# Substitutions in a minibinder against a Haloarcula MaoC family dehydratase

The target was a MaoC family dehydratase from Haloarcula.

Target sequence: MKLYEDVSVGDVRQSDGYTVSKSEIVEFGEKYDPQPFHTDADAAKDSVFGGLVASGWQTAAICMRLNVQNSEDMATQAGVGVDDLRWHQPLQPGDTLRLRTEIIDKRPSDSDPSRGYITTRHEGLNQDDELVISYEATAMIRRETDE

Starting binder sequence: SSYEKRIMNKEEVLEKIDELIELAEEFGNEEIYEALEKAKEEVEKLPDDSKYEVITDSAVNAEESVVRGKGENGLKLHVVFPELGKAFSIKRIN

Folding the sequences together gives this model.
Amino acid sequence: MKLYEDVSVGDVRQSDGYTVSKSEIVEFGEKYDPQPFHTDADAAKDSVFGGLVASGWQTAAICMRLNVQNSEDMATQAGVGVDDLRWHQPLQPGDTLRLRTEIIDKRPSDSDPSRGYITTRHEGLNQDDELVISYEATAMIRRETDE
Amino acid sequence: SSYEKRIMNKEEVLEKIDELIELAEEFGNEEIYEALEKAKEEVEKLPDDSKYEVITDSAVNAEESVVRGKGENGLKLHVVFPELGKAFSIKRIN
């Protein structure tokens, strides 16, 4: 288990891939983002996207899944927040997303010596190595305590 | 690493496509098989000095098989075998 002390700014990780299906795009859209271009392939043809695309929020959820799988060795305790979330282009049915993460900041907690905070840049890339989504995520991570 | 990118010449990419055809046959995936046979025919017609970027992703979470292709002078193909947890992308680059 990697603690706060075991990670460094500049550490990079790359995840496995995740292929999004048409059925899961429609399912997510119907539950959480029921726009026609996320739920109805025929209606999506007339949209600015020219076809069915995943919700940006679904893309972020896939990134969260990939991050959890890619960081099981870290003593993460909780997500704190996300900054600078941008959707650069959508995912289409059958696209494969991969996540690249880089630790860009770390700081100890002022109020709890058993905790620290890690800020990580997340970049979701498709099968063509094109940027789909980016954000900075901050999470609490356990520290080794002397007390 | 689960992710590999290579530049292949015409002969190398044809060998790769044949390898993928064998996998499609093994899994009984007719849609992928037919798309790969069409891609093979397209590559066979391209110049001997054609070059291809081939991406292999050997650890992919996928529910279903995928094949997406664009032909006509600029081959671009994306294939996903959920049975193997693998994805392949082939793109002509010259």

All structures and changes in binding described here came from computation, not from measurement.

## Variant 1: E64D

E64D, in a binder loop, made predicted binding much weaker. E64 had rested against the target's S21, and with aspartate there the binder could not be placed reliably. Aspartate keeps the charge but is one methylene shorter, so reach may have mattered, although that modest contact hardly explains so large a loss. The starting design remained the parent sequence.

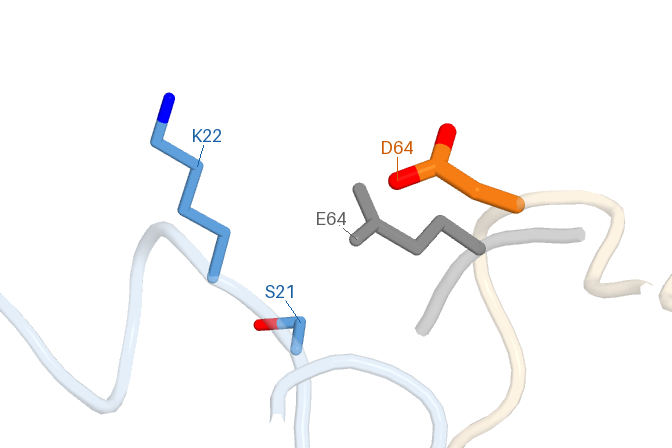
E64D near target S21 and K22, with the old side chain in gray, the new one in orange and target residues in blue. Throughout, dashed lines are the polar contacts of just the one model drawn; the text counts only contacts that most of the models share.

## Variant 2: A59M/R68I

A59M/R68I left predicted binding about the same. In the binder loop, A59 had touched target D16 and formed a backbone hydrogen bond with G17. The longer methionine lay across target G17, Y18, T19 and T96, while binder S58 and V60 took up backbone bonding to G17.

On binder strand 3, isoleucine gave up R68's hydrogen bond to target Q92 and salt bridge with D95, and touched G94 instead. New packing may have offset the lost polar contacts, but the substitutions were not tested separately. Neither was kept.

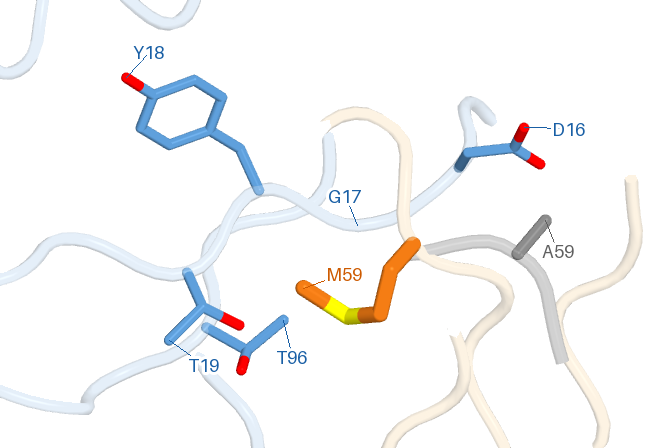
A59M with target D16, G17, Y18, T19 and T96.

## Variant 3: S89N

With S89N, on binder strand 5, the modelled interface improved. Serine had only grazed target Q127. Asparagine settled against that residue, hydrogen bonded to its backbone and also bonded to D128. The longer amide probably reached loop partners that the serine hydroxyl could not. This variant became the parent sequence.

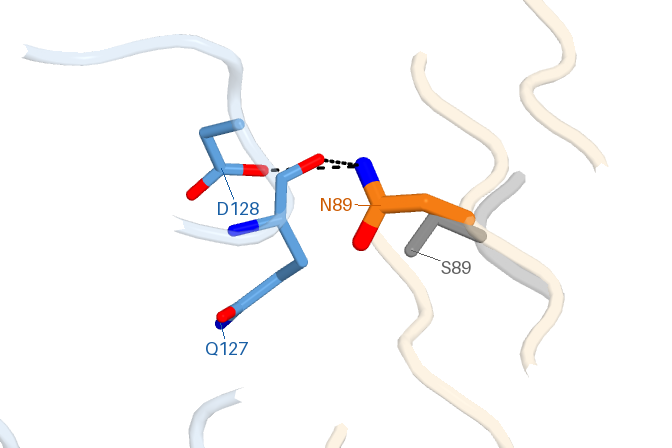
S89N beside target Q127 and D128.

## Variant 4: D57Q

The predicted effect of D57Q, on binder strand 2, was positive. Aspartate had formed a salt bridge with target R98, whereas the neutral glutamine leaned against T96. Nearby, binder S58 gained hydrogen bonds to target D16 and G17 as A59 and V60 lost contacts there.

The salt bridge was evidently dispensable in the model. Removing a negative charge near an acid-rich surface may have helped, as may the rearranged neighbors. D57Q was carried forward.

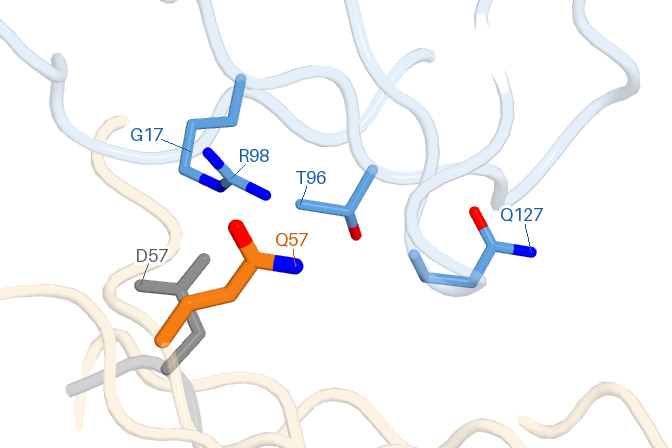
D57Q with target G17, T96, R98 and Q127.

## Variant 5: H78N

H78N, on binder strand 4, was computed to be unfavorable. Histidine had hydrogen bonded to target T96 and the backbone of G94 while lying against Q127. Asparagine kept only the Q127 contact, and binder R68 also stopped packing against target Q92. The smaller amide apparently could not span the partners that the imidazole ring joined, and H78 was retained.

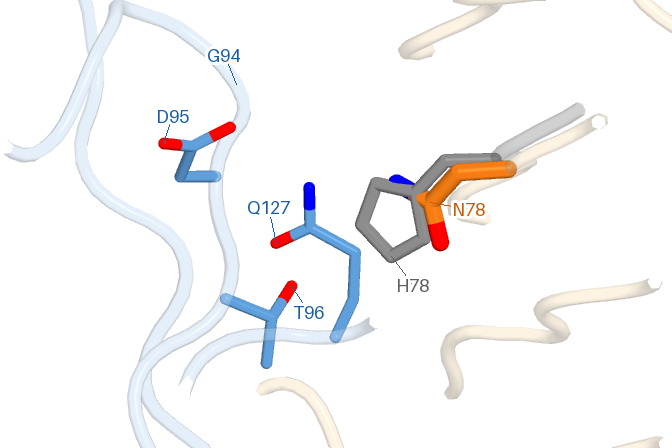
H78N among target G94, D95, T96 and Q127.

## Variant 6: H78R/N89D

Predicted binding was far weaker with H78R/N89D. No dependable binding arrangement emerged, so there were no new contacts to compare with those of H78 (target G94, T96 and Q127) and N89 (Q127 and D128).

Arginine may have fitted the histidine site poorly, while aspartate would replace a hydrogen bond donor with a negative charge beside target D128. Either or both could have been responsible, and the pair was discarded.

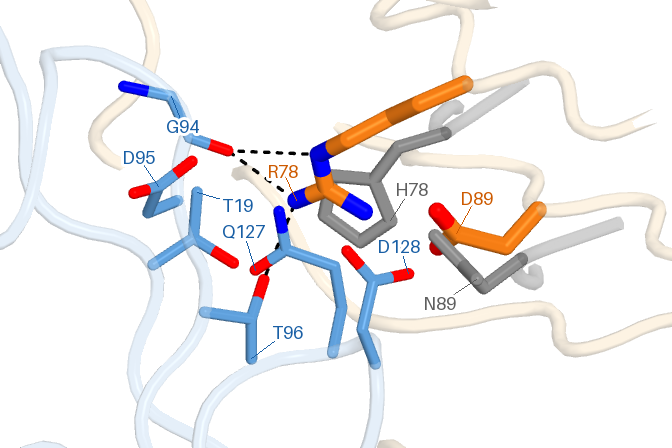
H78R/N89D with target T19, G94, D95, T96, Q127 and D128.

## Variant 7: R68Q

R68Q made no appreciable difference to predicted binding. Binder R68 had hydrogen bonded to target Q92 and the P93 backbone and formed a salt bridge with D95. Glutamine kept the P93 bond, touched G94 and hydrogen bonded to D95 and Q127. A neutral polar side chain therefore seemed able to stand in for the charge. The parent sequence kept arginine.

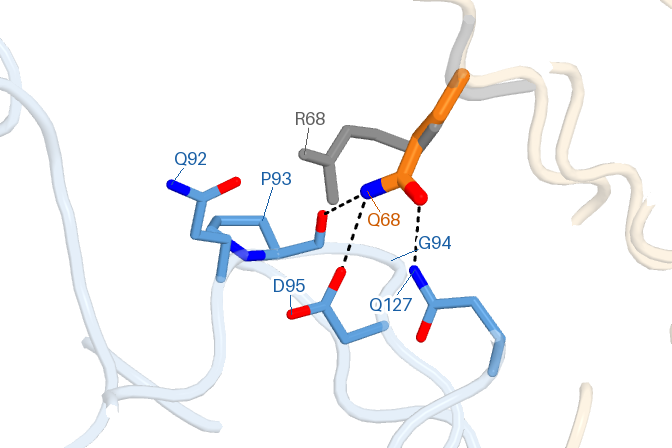
R68Q with target Q92, P93, G94, D95 and Q127.

## Variant 8: S2N/V60T

S2N/V60T made predicted binding stronger. Near the binder's N terminus, S2 had touched target D16, and asparagine instead hydrogen bonded to the backbones of Q14 and S15.

In the binder loop, V60 had contacted target D16 and Y18 and paired with the G17 backbone. Threonine, similar in shape but carrying a hydroxyl, bonded to D16 through both its side chain and its backbone. Binder Q57 and S58 lost some contacts. Both new residues plausibly suited this polar stretch, though their contributions could not be separated, and both entered the parent sequence.

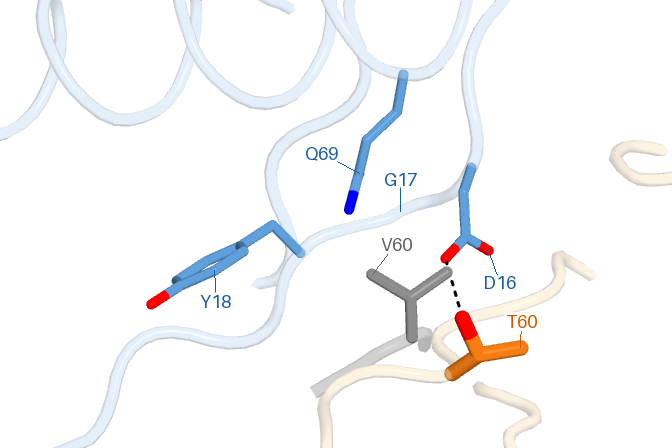
V60T with target D16, G17, Y18 and Q69.

## Variant 9: R68V/N89S

The modelled interface deteriorated sharply with R68V/N89S. Valine made no lasting target contact, abandoning arginine's interactions with target Q92 through D95. Serine lost N89's hydrogen bonds to target Q127 and D128, and binder T60 shifted its bonding from D16 to G17.

Variant 3 had already favored asparagine over serine, so the reversal probably contributed, but valine's share was unknown. Neither substitution was kept.

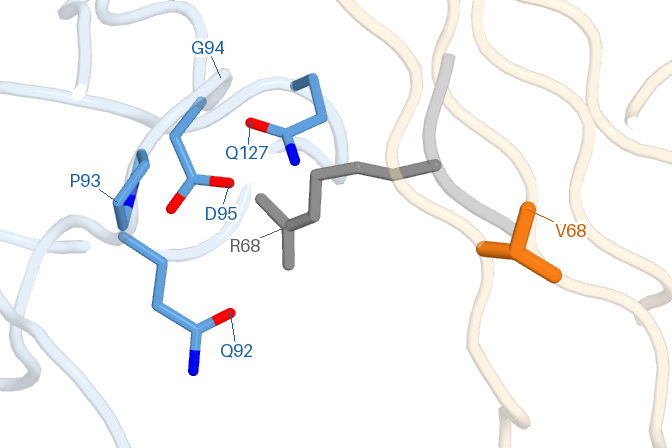
R68V with target Q92, P93, G94, D95 and Q127.

## Variant 10: R68W

R68W had a negative predicted effect. Despite its size, tryptophan found no stable contact to replace arginine's hydrogen bonds and salt bridge. Binder H78 also lost its bond to the target's G94 backbone. A rigid aromatic ring was probably a poor match for this polar loop, and the parent sequence stayed unchanged.

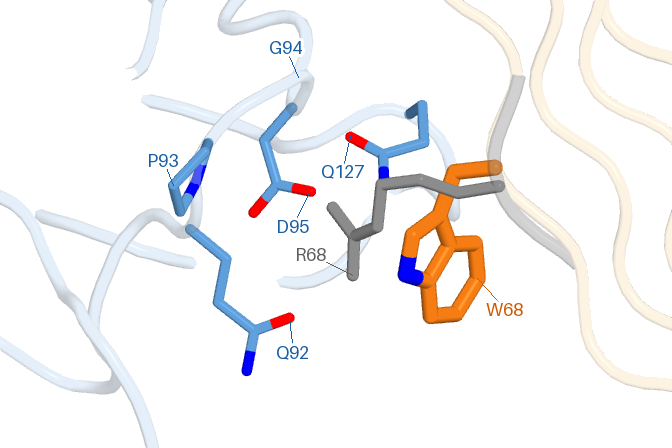
R68W with target Q92, P93, G94, D95 and Q127.

## Variant 11: N61R

Predicted binding was weaker with N61R, in the binder loop. Asparagine had rested against target Y18 and hydrogen bonded to the T19 backbone. Arginine kept the Y18 contact and bonded to T19 backbone to backbone, but brought its positive charge close to target R65. Binder T60 also lost its hydrogen bonds to D16. Repulsion and a disturbed loop were plausible causes, and N61 stayed.

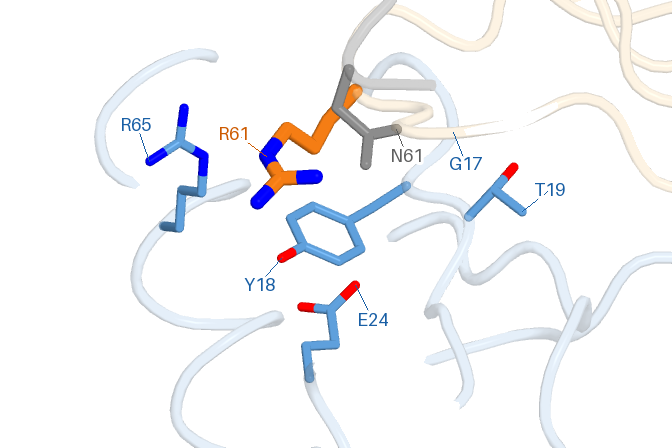
N61R with target G17, Y18, T19, E24 and R65.

## Variant 12: A59S/R68K

A59S/R68K was computed to be favorable. Binder A59 had bonded to target D16 through its backbone, whereas serine hydrogen bonded to both the backbone and side chain of T19. Lysine preserved arginine's bonds to target Q92 and P93, its contact with G94 and its salt bridge with D95. Binder Q57 and K76 gained packing against target T96 and D128, respectively.

The new hydroxyl offered a plausible explanation, but neither substitution was tested alone. Both were carried forward.

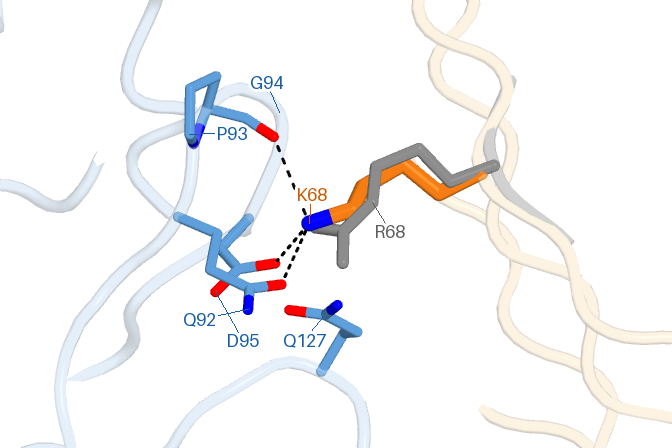
R68K with target Q92, P93, G94, D95 and Q127.

## Variant 13: S59N

With S59N, predicted binding became much weaker. The bonds from binder S59 to target T19 disappeared, asparagine made no consistent contact, and the binder shifted on the target. Binder N2 moved from target Q14 and S15 to D16 and G17, and Y3 lost its bond to D129.

Size alone seemed an unlikely cause, since methionine had been accommodated in variant 2, albeit in a different background. The amide's geometry may have been unsuitable for bonding to T19. Serine was retained.

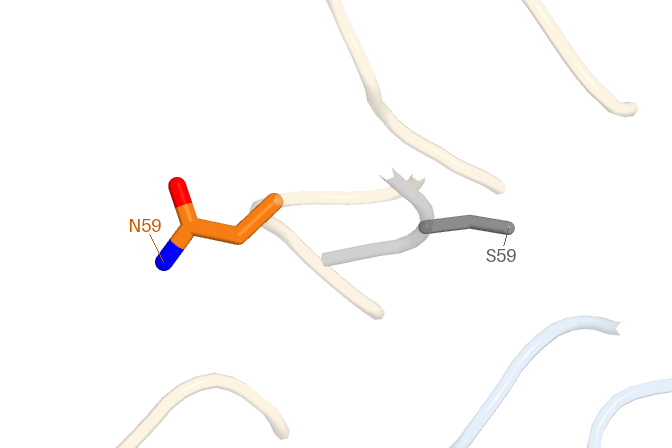
S59N, with the old binder laid onto the new pose and no target residue close enough to be drawn.

## Variant 14: K76A/N89E

The predicted effect of K76A/N89E was strongly negative. On binder strand 4, K76 had lain against target D128 and formed a salt bridge with it, and alanine was too short to maintain contact. Glutamate at binder position 89 still touched target Q127 but lost the hydrogen bonds to Q127 and D128.

Together, the substitutions removed a positive charge and added a negative one beside an acidic loop. That probably explained the loss, though not how it was divided between them. The pair was rejected.

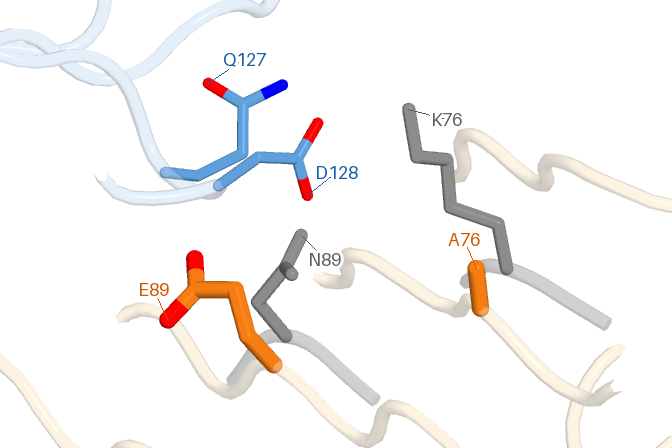
K76A/N89E beside target Q127 and D128.

## Variant 15: N61R

When N61R was tried in the parent sequence containing S59 and K68, the modelled interface deteriorated. Asparagine's contact with target Y18 and bond to the T19 backbone gave way to glancing contacts with T19 and R65. Binder T60 gained contacts with target D16 and G17, while K76 lost packing against D128. As in variant 11, a long cation near target R65 appeared to suit the site poorly, and it was not kept.

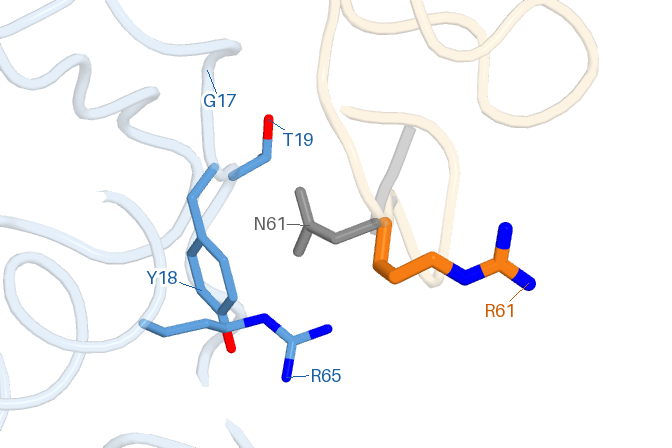
N61R with target G17, Y18, T19 and R65.

## The best design and what the target wants

Variant 12 was the best design overall, carrying S2N/D57Q/A59S/V60T/R68K/S89N. Its predicted binding was far stronger than that of the starting design, and its interface was modelled with confidence.

Final binder sequence: SNYEKRIMNKEEVLEKIDELIELAEEFGNEEIYEALEKAKEEVEKLPDDSKYEVITQSSTNAEESVVKGKGENGLKLHVVFPELGKAFNIKRIN

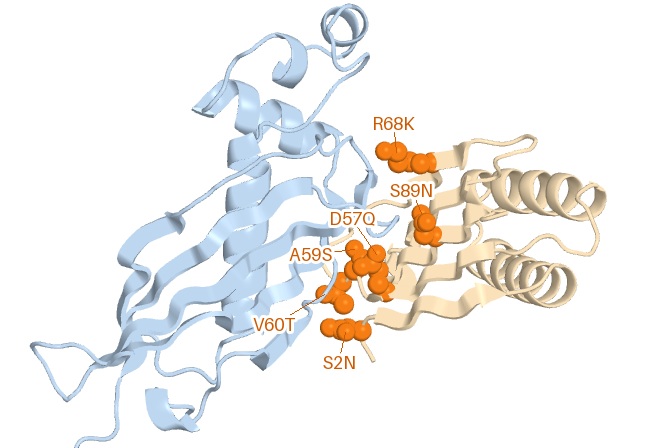
The final complex, with the target in pale blue, the binder in pale orange and side chains that differ from the start as orange spheres.

Along target Q14 to T19, the predictions favored compact polar side chains, with binder N2, S58, S59, T60 and N61 supplying hydrogen bonds. Neutral glutamine was preferred to aspartate at binder position 57, beside target T96.

Across target Q92 to T96, they favored histidine at binder position 78 and a long, flexible hydrogen bond donor at 68. Lysine, arginine and glutamine all served there, while isoleucine was tolerated alongside A59M. At target Q127 to D129, the favored design used asparagine at binder position 89 and a positive charge at 76. Binder Y3, K5 and I55 also contacted D129 but were never varied.

The predictions argued against aspartate at binder position 64, asparagine at 59 or 78, arginine at 61 and tryptophan at 68. Acidic residues at 89, next to target D128, also looked best avoided, although they were only tested together with other substitutions.